User: A tryptophan sits in a loop of my target, a putative pre-16S rRNA nuclease from the Parcubacteria group. What would a nanobody need to bind around it?

Target: MKLLAIDWGEKRLGLAISQDEKWAFPWKVLEITGLTKAIEAISEIIEAEKIETLVIGLPIGLNGKDTEQTSRIREIVADLRNVLEVPVETVDERLTSEAAEKLNLESGKTKGPTDAVAAAQILETFLQQKNS

Starting nanobody: QVQLVESGGGLVQPGGSLRLSCAASGFIQMRFLLAWFRQAPGKEREGVSWLHNEHRKFTYVDSVKDRFTISRHNANNTVYLQMNMLKPEDTAIYYCAASDVLISFNDIANLSYWGQGTQVTVSS

Structure prediction before any mutation:
């Protein structure tokens, strides 16, 4: 099953791809000029790459409560589900390796992952949950 | 200190072939992820092909599938991208990138090292 994961930011979308449900790869970043244009770009990618499932990260606060960004992403997921013909799944971003590293490590700033790498961590988390 | 150096770019006619090389130096463990990315003029950098070395996994985006082949030559720590049936839309700077941490699955997506890039131009 071919999957696309999105780290949905305010100005950029980080994208990651899996061709086989086993490995997630950072792919690219899209600049957002508006929700309509973002949905068109995603629809074109889904068609061109034959994507069968879309995975969106949910930025739930570390205390387990929705933030304003969480609520906005839930609305975007609802819009995508109404427009797209593929399933749209979500992953709690507190469960990603990036979030776990931030919680458990005191280390100074390393180069943060790119938006595409963040999307790959979202997809890795989804695949681990699906295959468990 | 991992260093990556790409070579093999150039000008080619549509339908032609090129082979890119990525020579890695410094200490790279057998478990690293290595990827080819490209950046066309005016566009963001995008992944093209990935090699997960420990699991011998090769993958490609569909737009280059069956035209591009990633491979590794064990003796010289070099990764190749064979590009066949090149199209004008393949025109880009091609970059080799690698993970600097090979301790877990979750760390393979962190691409910390990038080469300088090699230009590929496909024009009629």
């Amino acid at each position: 099953m071919k999957l696309l994961a999105i780290d949905w930011g305010e100005k950029r979308l980080g994208l990651a791809i899996s061709q086989d449900e086993k490995w997630a790869f950072p792919w690219k970043v899209l600049e957002i000029t508006g929700l309509t244009k973002a949905i068109e770009a995603i629809s074109e990618i889904i068609e061109a790459e034959k994507i069968e499932t879309l995975v969106i990260g949910l930025p739930i606060g570390l205390n387990g409560k929705d933030t304003e960004q969480t609520s906005r992403i839930r609305e975007i997921v609802a819009d995508l589900r109404n427009v797209l013909e593929v399933p749209v799944e979500t992953v709690d971003e507190r469960l990603t390796s990036e979030a776990a590293e931030k919680l458990n490590l005191e280390s100074g700033k390393t180069k943060g992952p790119t938006d595409a790498v963040a999307a790959a961590q979202i997809l890795e988390t989804f695949l681990q949950q699906k295959n468990s | 200190q991992v260093q990556l150096v790409e070579s093999g770019g150039g000008l080619v006619q549509p339908g032609g072939s090129l082979r890119l090389s990525c020579a890695a130096s410094g200490f790279i463990q057998m478990r690293f992820l290595l990827a080819w990315f490209r950046q066309a003029p005016g566009k963001e950098r995008e992944g093209v092909s990935w090699l997960h070395n420990e699991h011998r996994k090769f993958t490609y985006v569909d737009s280059v599938k069956d035209r591009f082949t990633i491979s590794r030559h064990n003796a010289n720590n070099t990764v190749y991208l064979q590009m066949n049936m090149l199209k004008p839309e393949d025109t880009a700077i091609y970059y080799c990138a690698a993970s600097d941490v090979l301790i877990s699955f979750n760390d393979i997506a962190n691409l910390s090292y990038w080469g300088q890039g090699t230009q590929v131009t496909v024009s009629s």

Reply: Each change can be judged against the current lead, the best design so far. All structures and binding outcomes here come from computational predictions, not measurements. Numbering runs sequentially along each chain, not by an antibody scheme.

User: If F105R/L111Y, in the binder's CDR3, were the only difference from the start, would binding stay the same?

Reply: No, it is predicted to decrease. Two hydrophobic side chains become more polar, but neither design docks reliably, so contacts cannot explain the drop.

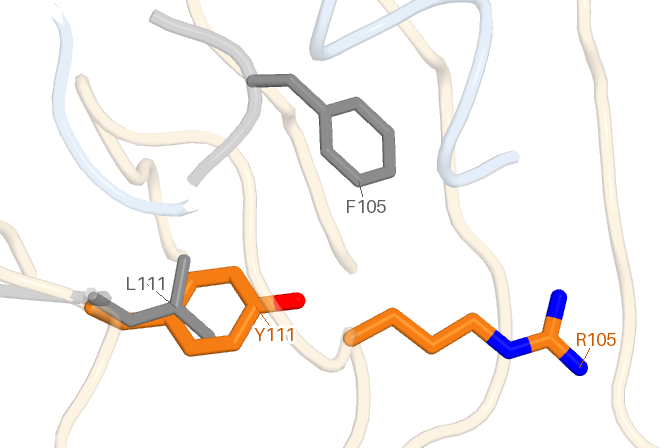
F105R/L111Y, with old side chains gray and new ones orange; target residues, blue in these close-ups, are too distant to appear. Throughout, dashed lines are the polar contacts of just the one model drawn; only those that persist from model to model count as bonds in the text.

User: True or false: K57S/N110K would outperform the start.

Reply: False, it is expected to underperform. The binder loses a lysine in CDR2 and gains one in CDR3, still without a dependable pose to interpret.

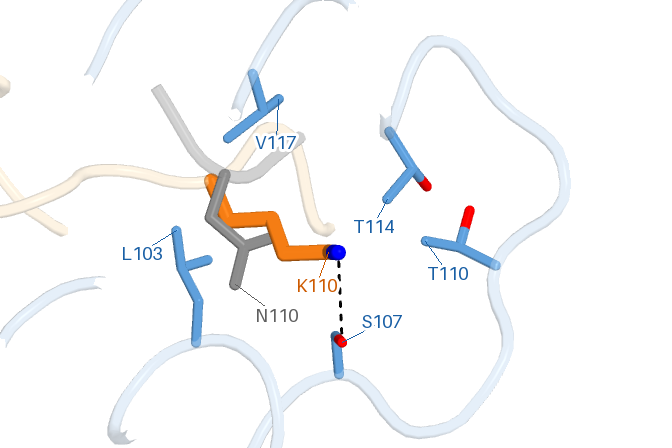
N110K with the target's L103, T110 and V117.

User: How does L33Q/D107T fare?

Reply: About equally, by prediction. The binder's CDR1 gains a polar amide and CDR3 loses a charge, but its placement stays uncertain. The start remains the current lead.

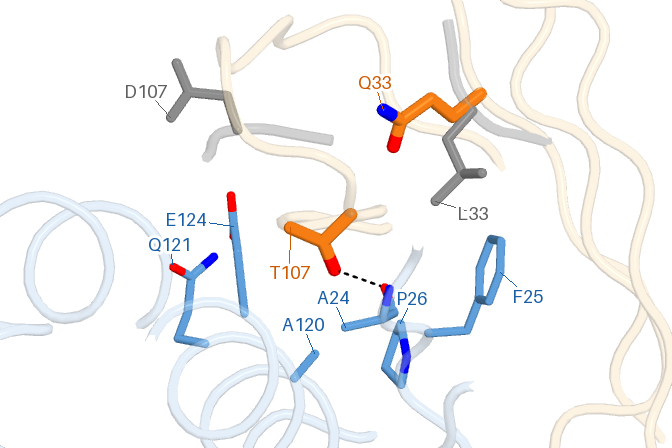
L33Q/D107T with the target's F25, P26 and E124.

User: Where does H55D/K57S land?

Reply: Above the start in predicted binding, and it becomes the current lead. A credible pose emerges, with the binder's CDR2 at the target's tryptophan loop. The binder's D55 forms a salt bridge with the target's K22 and both hydrogen-bonds to and rests against W23, while its S57 grazes that pair. Adding an acid and removing a lysine plausibly suits a positively charged neighbor, though neither change is tested alone.

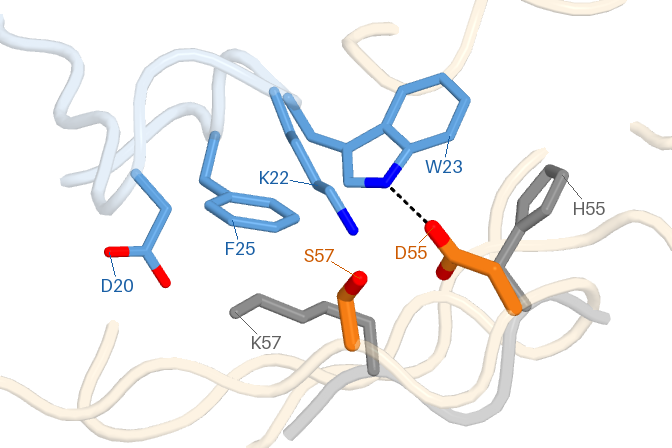
H55D/K57S with the target's D20, K22, W23 and F25.

User: Good or bad for binding: S57A/I103D/L111M?

Reply: Very bad, as modelled, and the pose becomes unreliable. In CDR3, the binder's I103 lies against the target's L103, and its L111 against the target's P26. An aspartate facing leucine could be costly, but the methionine and the lost hydroxyl at binder position 57 may also contribute.

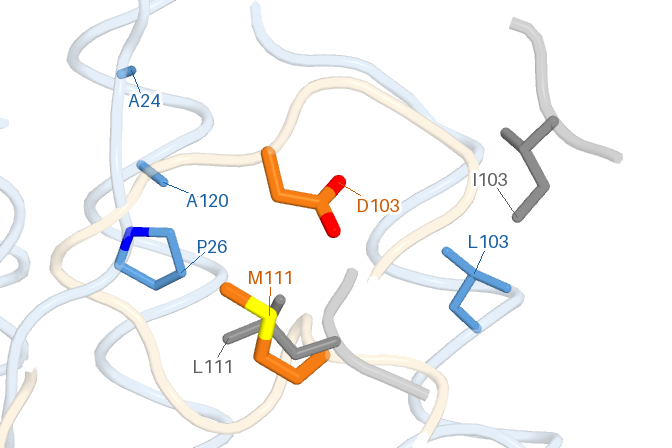
I103D/L111M with the target's A24, P26, L103 and A120.

User: Does S57E/N106S improve binding?

Reply: No, predicted binding worsens and the docking turns uncertain. The binder's S57 only brushes the target's K22 and W23, and its CDR3 residue N106 only brushes E124 and Q128. Such light contacts do not explain the loss.

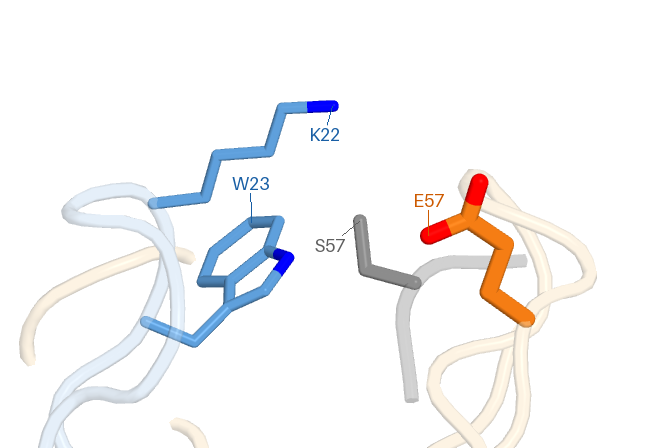
S57E with the target's K22 and W23.

User: With L33Q/F105P/L111Y, would binding stay the same?

Reply: No, it is predicted to fall sharply, leaving no trustworthy pose. The binder's L33 sits against the target's F25, its F105 skims W23, and its L111 meets P26. All these hydrophobic side chains change together, and proline also restricts the backbone, so the cause is unresolved.

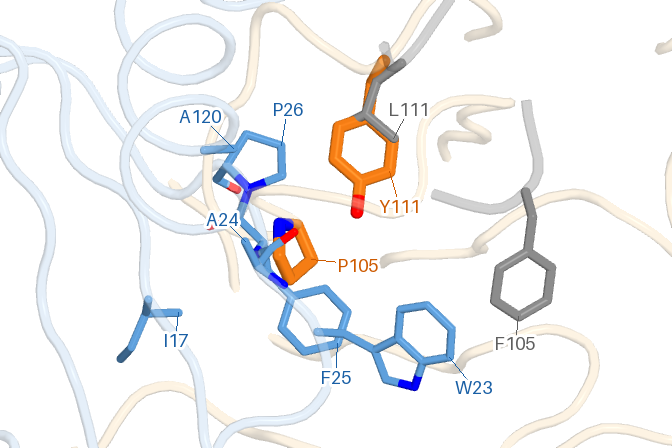
F105P/L111Y with the target's W23, F25 and P26.

User: True or false: S57V/D100K would beat the current lead.

Reply: False, it is expected to do far worse, with no settled placement. Valine puts a branched, nonpolar group where the binder's serine grazes the target's K22 and W23. The binder's D100 has no lasting target contact, so reversing its charge might act through the shape of CDR3.

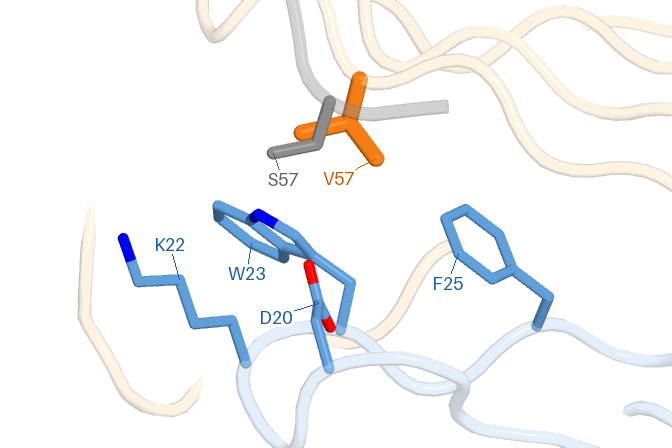
S57V with the target's K22, W23 and F25.

User: How does W50Y/N110S fare?

Reply: Much worse in the prediction, which no longer places it reliably. The binder's W50, in CDR2, nestles against the target's I17, F25 and W27 and hydrogen-bonds to the backbone of P26. Tyrosine probably cannot reproduce both the broad ring and that bond's geometry. However, the binder's N110, which hydrogen-bonds to the target's T110, is shortened too.

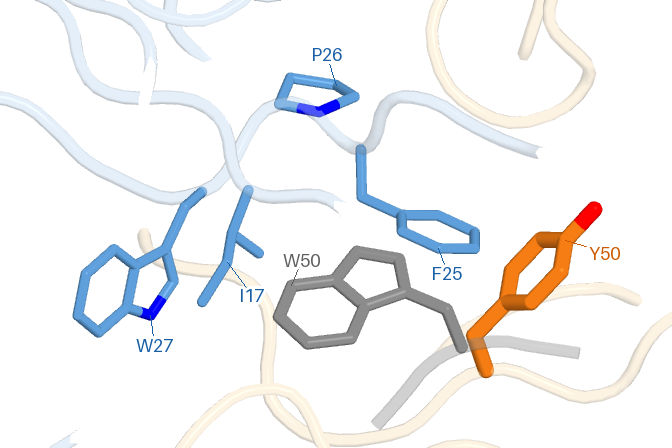
W50Y with the target's I17, F25, P26 and W27.

User: Where does S57N/N106K/L111R land?

Reply: Far below the current lead in modelled binding, without a clear pose. Two positive charges enter the binder's CDR3, one replacing the leucine against the target's P26, the other an asparagine near its E124. With CDR2 also altered, no single change can be blamed.

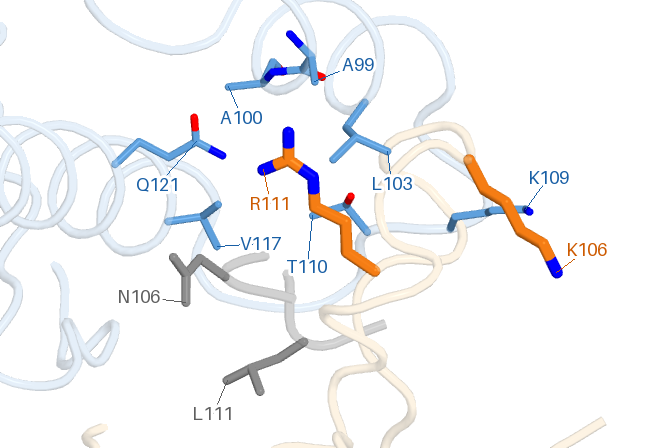
N106K/L111R with the target's L103, K109, V117 and Q121.

User: Good or bad: H52W/D100S?

Reply: Predicted to be very bad, with the docking in doubt. The binder's H52, in CDR2, leans on the target's W23, and a larger ring may not fit there. The binder's D100 is also replaced, although it has no consistent target partner.

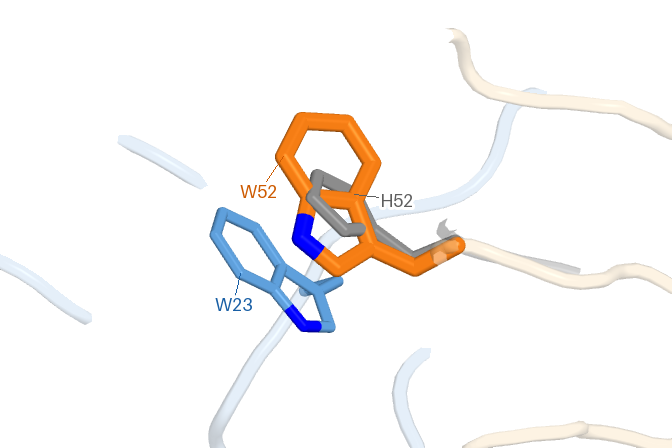
H52W with the target's W23.

User: Does I108P/N110F/L111R improve binding?

Reply: Yes, in the prediction, and this CDR3 variant becomes the current lead. The binder's I108 lay against the target's W23, whereas P108 makes no persistent contact. Its F110 trades a hydrogen bond with the target's T110 for hydrophobic contact with L103. Its R111 leaves the target's P26 and forms a salt bridge with E106.

The pose shifts too. The binder's S104 now hydrogen-bonds to the target's E124 and its F105 settles against P26 and A120, while its framework W114 leaves G112. Since L111R also appears in a losing step, the benefit seems to depend on the combination.

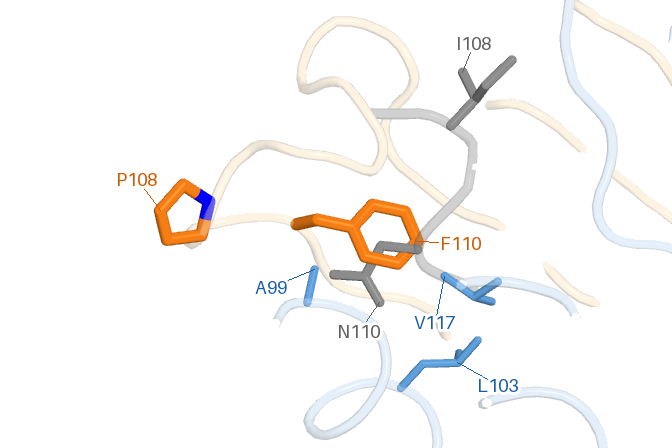
I108P/N110F with the target's A99, L103 and V117.

User: Would M30S/H52N/D107T leave binding unchanged?

Reply: No, computed binding drops steeply and the pose is lost. The binder's M30, in CDR1, has no regular target contact, and its D107 just reaches the target's S97 and A99. Losing the binder's H52 ring against the target's W23 is the likeliest explanation, though it is not isolated.

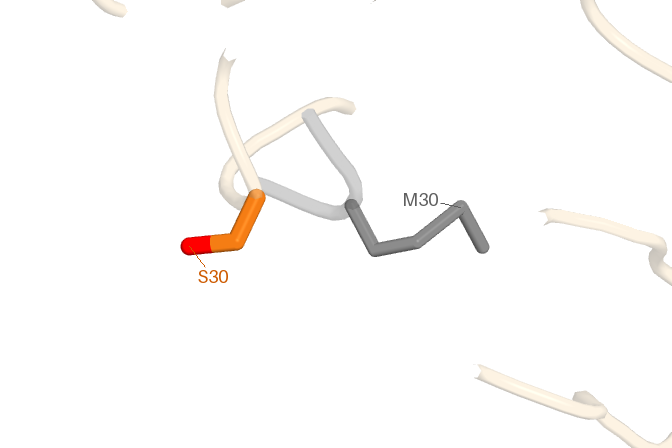
M30S, with no target residue near enough to draw.

User: True or false: L33D/T59Y/S112G would outperform the current lead.

Reply: False, it is predicted to fall far short, with no reliable docking. The binder's L33 and its CDR2 residue T59 both meet the target's F25, and T59 also meets Q19. A charge and a bulky ring could each disturb that fit. Glycine may also loosen CDR3, where the binder's S112 grazes the target's L103.

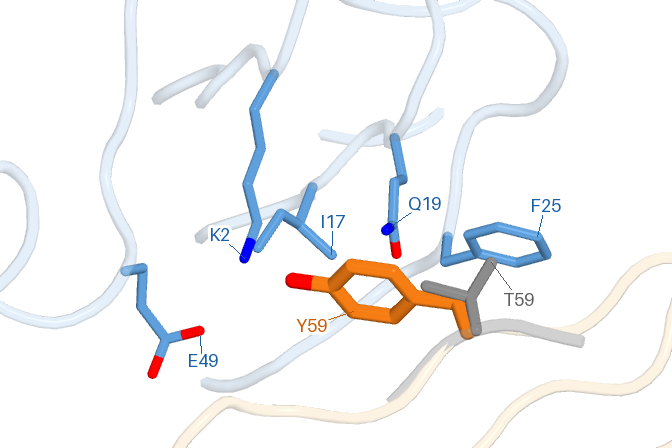
T59Y with the target's I17, Q19, F25 and E49.

User: How does Q29F/H52N fare?

Reply: Far worse, as modelled, and its position is uncertain. The binder's Q29, in CDR1, has no stable target contact, so suspicion again falls on losing the histidine against the target's W23.

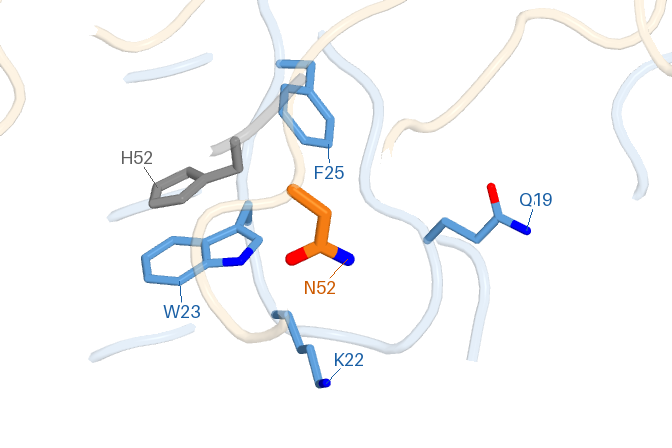
H52N with the target's Q19, K22, W23 and F25.

User: Where does H52N/D107T land?

Reply: Far below in predicted binding, again without a dependable pose. The binder's D107 touches the target only lightly, and every variant replacing its H52 does badly. That suggests histidine's compact ring suits the target's W23, although each of those variants carries another change.

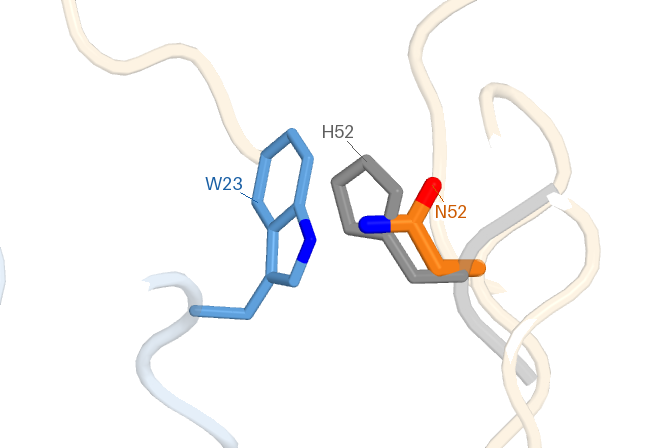
H52N with the target's W23.

User: Good or bad: L33Q/S112M?

Reply: Very good, by prediction, making it the current lead. The binder's M112 reaches the target's P26, whereas serine only skimmed L103. Its Q33 merely brushes the target's A24 and F25, giving up leucine's closer contact with F25. The binder's F110 also gains the target's V117, and its W114 regains G112. Methionine's flexible, nonpolar chain against proline is an appealing explanation, but the two changes are not separated.

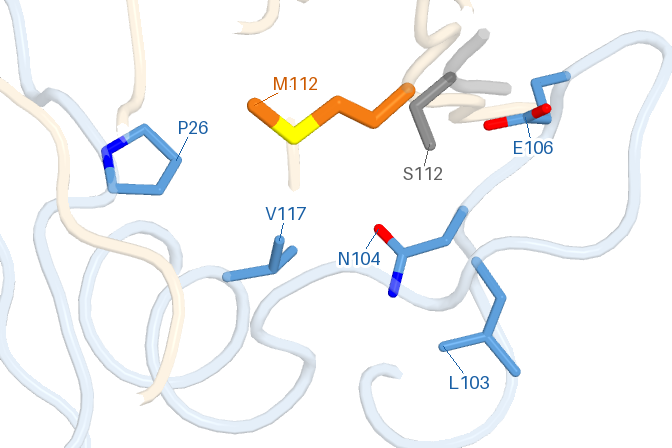
S112M with the target's P26, L103 and V117.

User: Does D107Q/R111E improve binding?

Reply: No, it is expected to weaken binding. In the current lead, the binder's R111 only grazes the target's L103, and its D107 has no lasting partner. Afterward, its E111 has none and its Q107 brushes the target's S97.

The pose also moves. The binder's Q33 gains a hydrogen bond to the target's A24 backbone and its M112 gains V117, but its S104 loses the bond to E124 and its F105 leaves A24 and P26. Those losses may outweigh the gains.

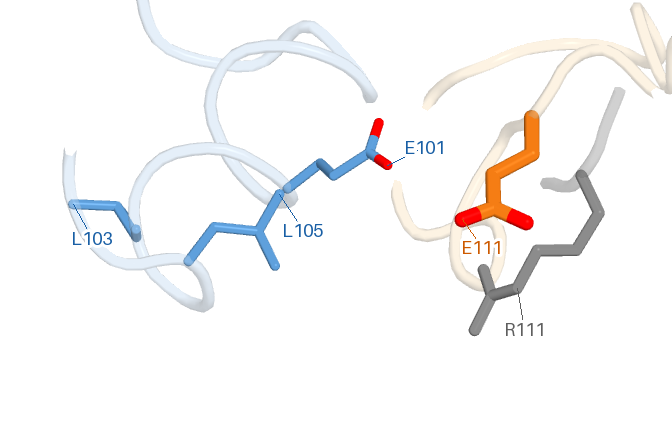
R111E with the target's E101, L103 and L105.

User: Which design is best overall?

Reply: The one combining H55D/K57S, I108P/N110F/L111R and L33Q/S112M. It is predicted to bind far better than the start, with a confidently modelled interface.

Its sequence: QVQLVESGGGLVQPGGSLRLSCAASGFIQMRFQLAWFRQAPGKEREGVSWLHNEDRSFTYVDSVKDRFTISRHNANNTVYLQMNMLKPEDTAIYYCAASDVLISFNDPAFRMYWGQGTQVTVSS

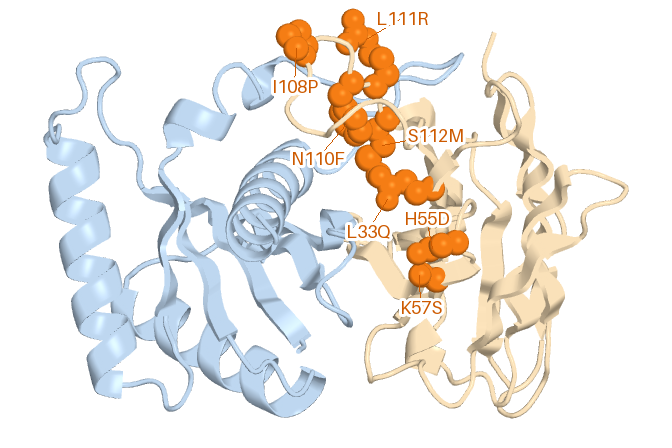
The final complex, with the target pale blue, the binder pale orange and side chains differing from the start as orange spheres.

User: What does this target want from a binder?

Reply: The predictions favor a compact ring at binder position 52 and an aspartate at 55, both against the target's W23. Along the neighboring strands, they favor the binder's W50 against the target's I17, F25 and W27, with a small T59 beside F25.

In CDR3, they favor hydrophobic side chains: the binder's F105 and M112 on the target's P26, and its F110 on V117. Small polar residues complement these, with the binder's S104 and N106 hydrogen-bonding to the target's helical E124. The framework contributes salt bridges, from the binder's E44, E46 and D62 to the target's R12, K28 and K50, respectively.

The predictions disfavor combinations that replace the binder's W50, H52 or S57, enlarge its T59, put an acid against hydrophobic target residues, or pull its S104 and F105 away from their partners. Because every step bundles changes, these preferences remain inferences.